The target was a peptidase S24/S26A/S26B/S26C domain-containing protein from the Bacteroidota/Chlorobiota group: MITKLGASDETTIRFFMSAAPCGRAPHMTEDEGTDLNFTAYWVPNPRDSYSVIATGDSMEDARIFAGDMLVIDAGRETIDGNIIVAWLNGELTVKRLQHDAEGRVMLVAENRKYAPMTITEHDDFRVLGIVTSVHRKL

The starting binder was an antibody Fv, with residues numbered sequentially along each chain: VH: EVQLVQSGAEVKKPGSSVKVSCKASGGTFRDYIISWVRQAPGQGLEWMGGIIPIFDTPNYAQKFQGRVTITADESTSTAYMELSSLRSEDTAVYYCARSDWLRPLLPSWGQGTLVTVSS VL: NFMLTQPHSVSESPGKTVTISCTRSSGRIMLNPVYWYQQRPGSAPTTVIYRSYELPSGVPDRFSGSIDSSSNSASLTISGLKTEDEADYYCQSEEFGKRRWVFGGGTKLTVL

Computed backbone of the complex, before any changes:
């Protein structure tokens, strides 16, 4: 399911530059933080941005898991190495974009169980945008 | 099968505005991209802008930014294009066209609306 | 932003084959579908190719579309050329998220 993201709101949260290590806490310094518009931070181009819920396991090596919410920016130029959302043969898919030696588009899963797929004239294919962030509620 | 019916021809004076309507039938209006394309006499097709009705979010070609307003009314399945500060160079046939915002389906075209700008 | 470049005109005899090119200036042409429109004087454009390769119902199968990834171009090919094929032909592609269409400049096909 693709969902159009709305216009940014004005709600902010306090953002701290101090890192939170996974493990022993470092020596903490004074950090008063700054106010961050959370939506604007993650969705800088709201008029060109959408969300989709990830399914399946093909992108697990990129730390994208089923149930994750993906923010997609459809207004940015798509280049090789981007993780994209695309329409492919009646379904939405999330893959890494590459190309082969002949310049044909390749879709590469981030999961070794899946072989790369080369797009041919027999495929119904449209890029819908690039994945710019992954969000998971715990 | 989607059909697009546009409002009738208009004659306008320089400096005025025109608003062309495009009524869709035979599909799910919310799922469309409605694009506006014009063609001056003897010239090619020129994209002006488009809107996705479900998102109510228009995008305009840079050439028309500030002069064009594109809107959609879901309750009547009608899209509108308003062009302001008209000049003689704006004399053209104005088309609406429909595509699907997700699937690359067959586009549909309206019949065209001639707008003549003359003093 | 990108441009689509077409030849200004092409001509060919009835029964022969003509190919109209459409070259994309930046970005990979395969990332989004290419459409081809036929327009006769005084008429709205009609679609002769969608999804880069597909024919709408009612379009003769002597029309075909193709993509050449190495030259970053699309082509419309009309075989068995007929006098009724004389028209202007436009290619079009998109930037999906910007809801932006880009047209080629058009090609006038003359059948002589």
């Amino acid at each position: 399911m693709i969902t159009k993201l709305g216009a940014s709101d004005e709600t902010t949260i306090r953002f701290f530059m101090s890192a939170a290590p996974c493990g022993r806490a470092p020596h903490m310094t004074e950090d008063e933080g700054t106010d961050l518009n959370f939506t604007a931070y993650w969705v800088p181009n709201p008029r060109d941005s959408y969300s989709v819920i990830a399914t399946g396991d093909s992108m697990e090596d990129a730390r994208i898991f089923a149930g994750d919410m993906l923010v997609i920016d459809a207004g940015r130029e798509t280049i090789d190495g981007n993780i994209i959302v695309a329409w492919l043969n009646g379904e939405l898919t999330v893959k890494r974009l590459q190309h082969d030696a002949e310049g044909r588009v390749m879709l590469v899963a981030e999961n070794r169980k899946y072989a790369p797929m080369t797009i041919t004239e027999h495929d119904d294919f449209r890029v819908l945008g690039i994945v710019t962030s992954v969000h998971r509620k715990l | 099968e989607v059909q697009l019916v546009q409002s009738g021809a208009e004659v306008k004076k320089p400096g005025s505005s025109v608003k062309v309507s495009c009524k869709a039938s035979g599909g799910t209006f919310r799922d469309y991209i409605i694009s506006w394309v014009r063609q001056a006499p003897g010239q090619g097709l020129e994209w002006m802008g488009g809107i996705i009705p479900i998102f109510d979010t228009p995008n305009y070609a840079q050439k028309f930014q500030g002069r064009v307003t594109i809107t959609a009314d879901e309750s009547t399945s009608t899209a509108y294009m308003e062009l302001s500060s008209l000049r003689s160079e704006d004399t053209a046939v104005y088309y609406c066209a429909r595509s699907d915002w997700l699937r690359p389906l067959l586009p549909s075209w309206g019949q065209g609306t001639l707008v003549t700008v003359s003093s | 932003n990108f441009m689509l470049t077409q030849p200004h005109s092409v001509s060919e005899s009835p029964g022969k084959t003509v190919t109209i090119s459409c070259t994309r200036s930046s970005g990979r042409i395969m990332l989004n579908p290419v459409y081809w429109y036929q327009q006769r004087p005084g008429s709205a454009p009609t679609t002769v190719i969608y999804r880069s390769y597909e024919l709408p119902s009612g379009v003769p199968d002597r029309f075909s579309g193709s993509i050449d990834s190495s030259s970053n171009s699309a082509s419309l090919t009309i075989s068995g050329l007929k006098t009724e094929d004389e028209a202007d032909y436009y290619c079009q592609s998109e930037e999906f998220g910007k809801r932006r269409w880009v047209f080629g400049g058009g090609t006038k096909l003359t059948v002589l």

The site centred on the target strand running from Asp124 to Leu128, where heavy-chain CDR3 gathered around target Arg126 and light-chain CDR1 paired with the backbone of target Val127. Around it the target offered aromatic surfaces at Tyr50 and Trp87, and loops bearing Arg47 and Ala74. Every structure and affinity outcome here is a prediction, with no experiment behind it.

We begin in light-chain CDR3 with Phe96Leu, at a ring that rested on target Ala74 and Leu128. Affinity was expected to stay about the same, and the starting binder remained the working design. Leucine only grazed those residues and target Arg76, suggesting that the ring's packing contributed little.

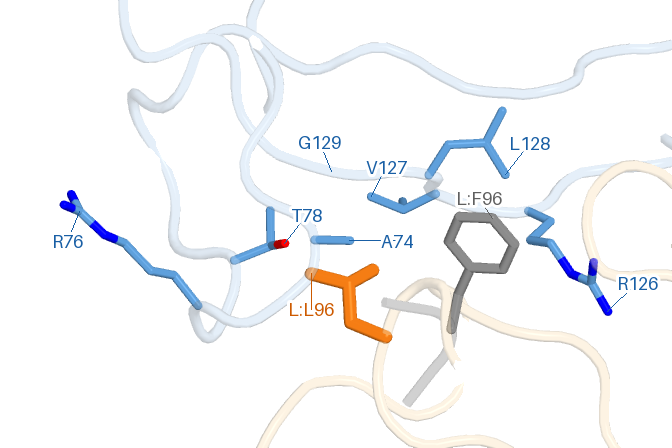
Light-chain Phe96Leu, with the old side chain in gray, the new one in orange and target residues including Ala74, Arg76 and Leu128 in blue. In every panel, a dashed line is a polar contact in that particular model; a bond that most other predictions lack is treated as absent in the text.

The next trial paired light-chain Phe96Arg with Arg99Gln, whose original arginine lay near the like charge of target Arg47. Again the expected affinity hardly moved, and neither substitution was kept. The new arginine brushed the target loop from Ala74 to Glu77, while the glutamine found no lasting partner. Any relief from charge repulsion may have been small, or offset by lost packing.

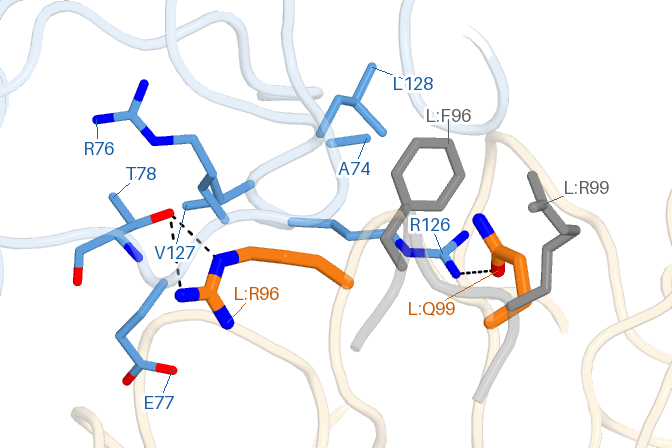
Light-chain Phe96Arg and Arg99Gln, with target Ala74, Arg76, Glu77 and Leu128.

Next door, light-chain Gly97Pro replaced a glycine whose backbone hydrogen-bonded to that of target Ala74. This was expected to reduce affinity, so glycine stayed. The variant could not be placed reliably on the target. Proline lacks an amide hydrogen and restricts the backbone, and either property could have upset the pairing.

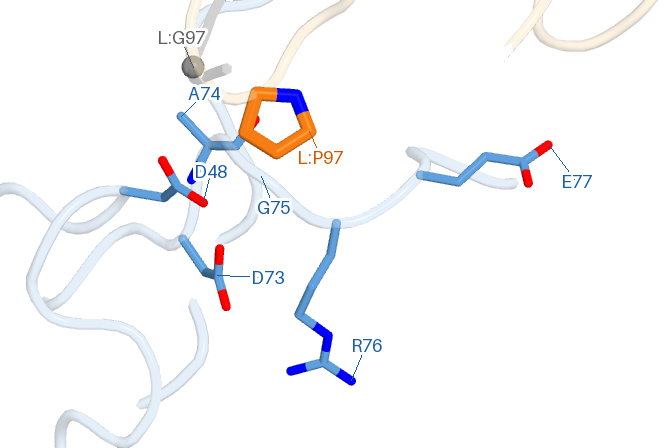
Light-chain Gly97Pro laid onto the earlier pose, beside target Asp73 through Glu77.

Heavy-chain Leu102Gly changed a CDR3 residue that lay against target Trp87 and Leu128 and made a backbone hydrogen bond to target Arg126. A large reduction in affinity was expected, and leucine was retained. No dependable bound arrangement emerged. Glycine probably both removed a hydrophobic anchor and loosened the loop.

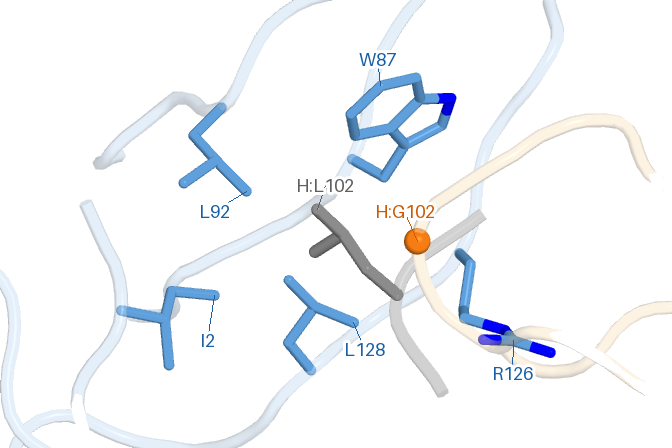
Heavy-chain Leu102Gly laid onto the earlier pose, with target Trp87, Arg126 and Leu128.

Then came light-chain Lys98Asn, at a lysine that only skimmed target Ala74 and Gly75. It was expected to enhance affinity and entered the working design. Asparagine settled against target Arg126, which also gained a hydrogen bond from the backbone of heavy-chain Arg103, while light-chain Arg99 bonded to target Tyr50. A shorter, neutral side chain may have been easier to accommodate beside the target's positive arginine.

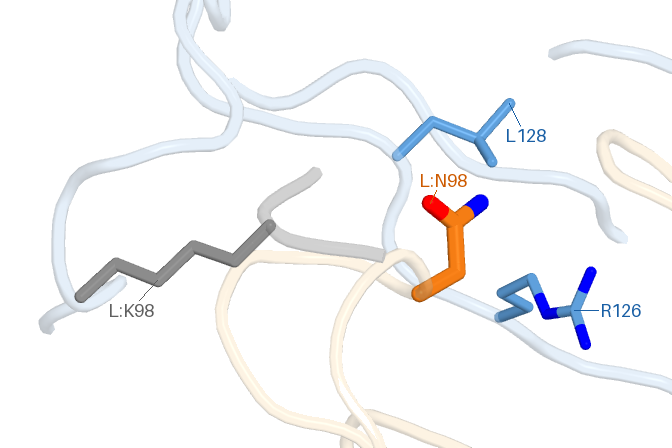
Light-chain Lys98Asn, with the old binder laid onto the new pose near target Arg126 and Leu128.

Heavy-chain Asn59Asp and Trp101Phe were tried together. The asparagine made only glancing contact with target Asp48, whereas the tryptophan covered target Ile2 and Tyr50 and bonded through its backbone to target Arg126. The pair was expected to enhance affinity, and both were carried forward. Phenylalanine preserved the tryptophan's contacts, aspartate had no consistent partner, and heavy-chain Leu102 now reached target Ile2. The smaller ring may have made room, or the negative charge may have suited target Arg47, but neither substitution was tested alone.

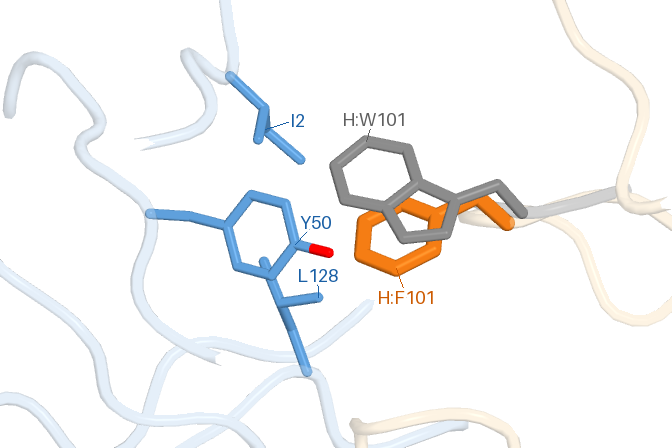
Heavy-chain Trp101Phe, with target Ile2, Tyr50 and Leu128.

In light-chain CDR1, Arg28Lys exchanged an arginine that formed a salt bridge with target Asp80 and both leaned on and hydrogen-bonded to target His99. Expected affinity was essentially unchanged, and arginine stayed. Lysine kept only the packing against His99, so the arginine's particular polar bonds seemed dispensable, at least with the positive charge preserved.

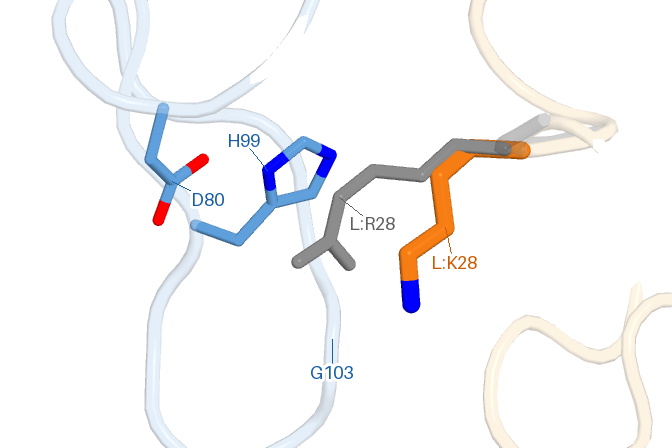
Light-chain Arg28Lys, with target Asp80, His99 and Gly103.

Light-chain Arg51His, in CDR2, altered a residue that lay against target Asp124 and formed a salt bridge with it. This too left predicted affinity about level and was not adopted. Histidine maintained the contact without the bridge. Surface salt bridges often give little net benefit because water competes for both charges, which may have applied here.

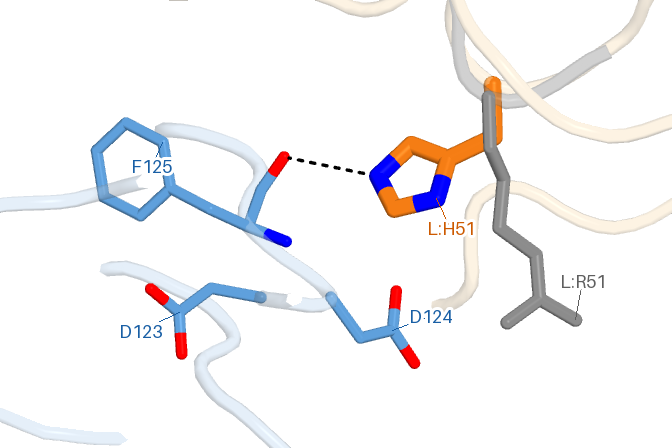
Light-chain Arg51His, with target Asp123, Asp124 and Phe125.

The following trial combined light-chain Arg51His with light-chain Leu31Phe. The leucine nestled among target Leu97, Phe125 and Val127 and paired with the backbone of Val127. Together they were expected to reduce affinity sharply, and both were dropped. Phenylalanine kept the backbone bond but touched target Val105 in place of Leu97, and heavy-chain Leu102 lost its hold on target Trp87. Histidine again lacked the salt bridge, but had been tolerated alone, so the likelier cause was a ring too bulky for the leucine's niche.

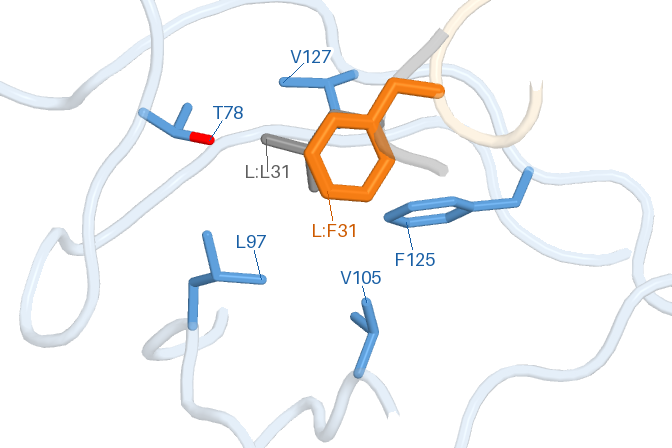
Light-chain Leu31Phe, with target Leu97, Val105, Phe125 and Val127.

Heavy-chain Asp100Gln came with light-chain Met30Trp. The aspartate's backbone bonded to target Arg126, and the methionine lay across target Arg104, Val105 and Ile119. The prediction was for greatly reduced affinity, so the working design stood. Glutamine kept the backbone bond, while tryptophan lay along target Ile119 to Glu121 and bonded to the backbone of Ile119. The binder shifted, and heavy-chain Leu102 and Arg103 lost their bonds to target Arg126. The large indole may have forced that movement, though a contribution from glutamine could not be excluded.

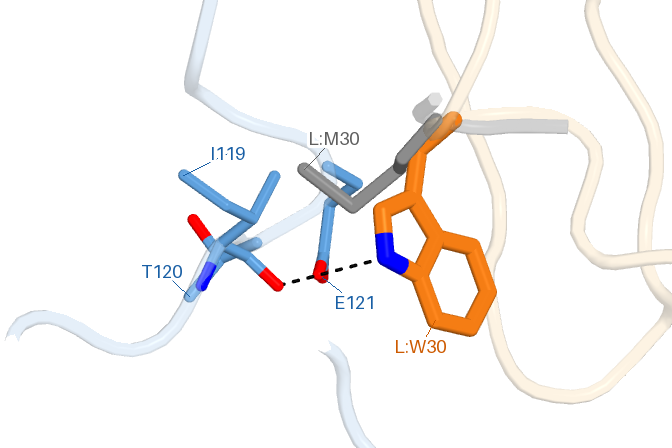
Light-chain Met30Trp, with the old binder laid onto the new pose near target Ile119, Thr120 and Glu121.

Another pairing joined heavy-chain Phe101Ser, at the ring covering target Ile2 and Tyr50, with light-chain Asn32Pro, at a residue in faint contact with target Arg126 and Val127. These were expected to reduce affinity severely and were set aside. The variant's position on the target was uncertain. Serine would give up aromatic packing, and proline could distort the backbone beside light-chain Leu31, so either or both might have been responsible.

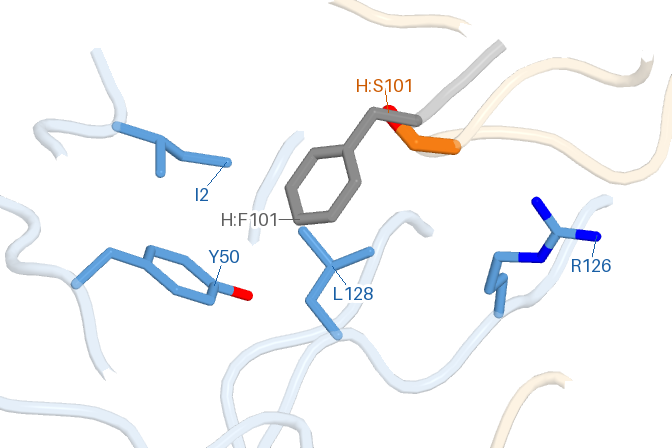
Heavy-chain Phe101Ser, with target Ile2, Tyr50, Arg126 and Leu128.

In heavy-chain CDR2, Pro58Thr replaced a proline that had no persistent target contact in the working design. Enhanced affinity was expected, and the substitution was kept. Threonine made a backbone hydrogen bond to target Arg47, although heavy-chain Phe101 lost contact with target Ile2. Releasing proline's constraint may have let the backbone turn more readily toward that arginine.

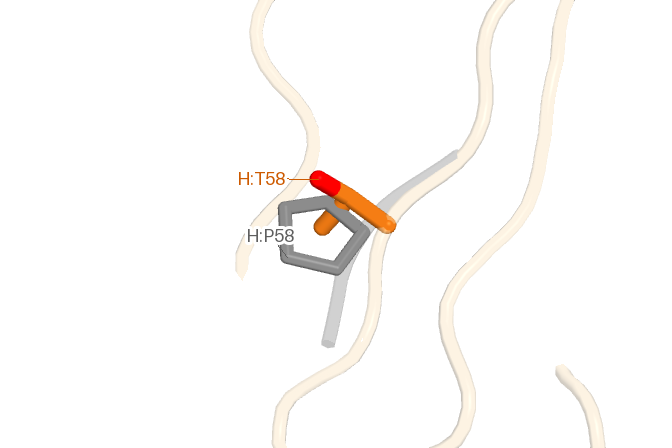
Heavy-chain Pro58Thr, with no target residue near enough to be drawn.

Heavy-chain Pro104Val changed another proline, this one seated against target Asp124 and Arg126. It was expected to reduce affinity and went no further. Valine touched the same residues, so the local contacts did not explain the result. Light-chain Gly27 and Phe96 lost contacts with the target loop around Glu77, hinting at a wider adjustment.

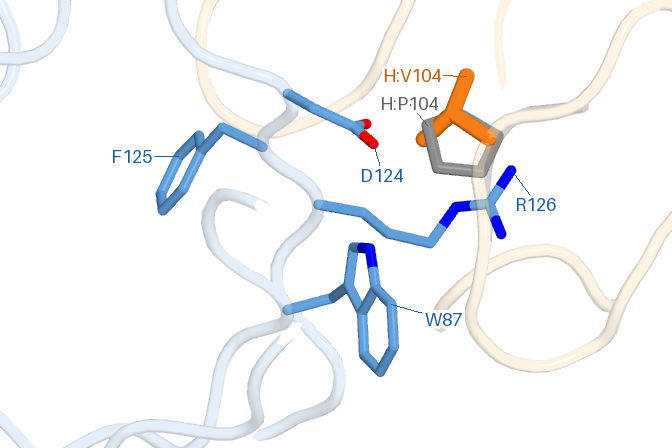
Heavy-chain Pro104Val, with target Trp87, Asp124, Phe125 and Arg126.

Light-chain Arg28Phe and Arg99Tyr were made together. At this stage the first arginine touched and hydrogen-bonded to target His99, while the second lay against target Arg126, despite their like charges, and bonded to the backbone of target Val127. Reduced affinity was expected, and both arginines stayed. Phenylalanine kept only the packing, tyrosine found no stable contact, and heavy-chain Asp100, Leu102 and Arg103 lost their backbone bonds to target Arg126. Disturbing that network was a plausible cause, though it could not be assigned to either substitution.

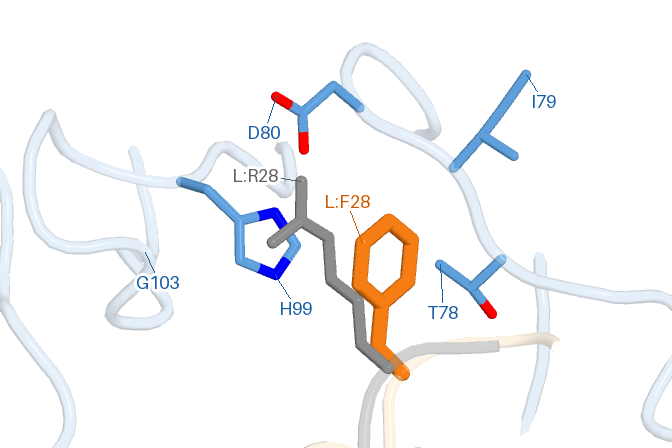
Light-chain Arg28Phe, with target Thr78, Asp80, His99 and Gly103.

The best design overall carried light-chain Lys98Asn and heavy-chain Asn59Asp, Trp101Phe and Pro58Thr, which together were expected to enhance affinity greatly over the start. Its interface was confidently modelled and included a salt bridge between heavy-chain Asp59 and target Arg47.

Its sequence was: VH: EVQLVQSGAEVKKPGSSVKVSCKASGGTFRDYIISWVRQAPGQGLEWMGGIIPIFDTTDYAQKFQGRVTITADESTSTAYMELSSLRSEDTAVYYCARSDFLRPLLPSWGQGTLVTVSS VL: NFMLTQPHSVSESPGKTVTISCTRSSGRIMLNPVYWYQQRPGSAPTTVIYRSYELPSGVPDRFSGSIDSSSNSASLTISGLKTEDEADYYCQSEEFGNRRWVFGGGTKLTVL

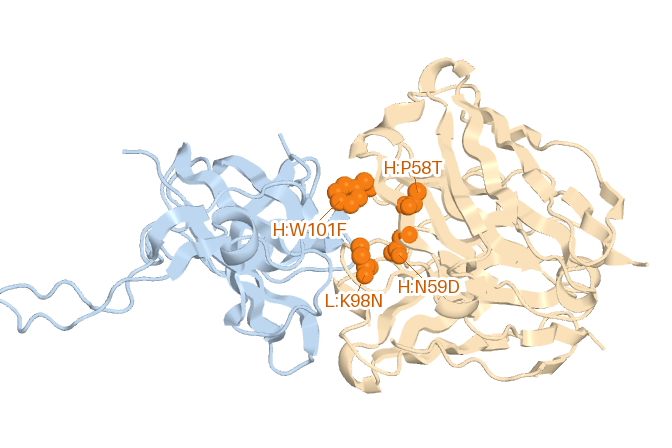
The whole final complex, with the target in pale blue, the binder in pale orange and side chains that differ from the start as orange spheres.

So what did this target want? The predictions favored a heavy-chain CDR3 that offered its backbone to target Arg126, with an aromatic ring at 101 against target Tyr50, leucine at 102 against target Trp87, and proline at 104. Near target Arg47 they favored heavy-chain threonine at 58, with aspartate at 59 as a plausible partner. In the light chain they favored moderately sized hydrophobic residues at 30 and 31, and glycine at 97 and asparagine at 98 beside target Ala74. Light-chain positions 51 and 96 were more forgiving, and 28 accepted lysine.

The predictions argued against glycine at heavy-chain 102, valine at heavy-chain 104 and proline at light-chain 97. With less certainty, since these came in pairs, they also disfavored bulky rings at light-chain 30 and 31, aromatics at light-chain 28 and 99 together, and serine at heavy-chain 101 alongside proline at light-chain 32.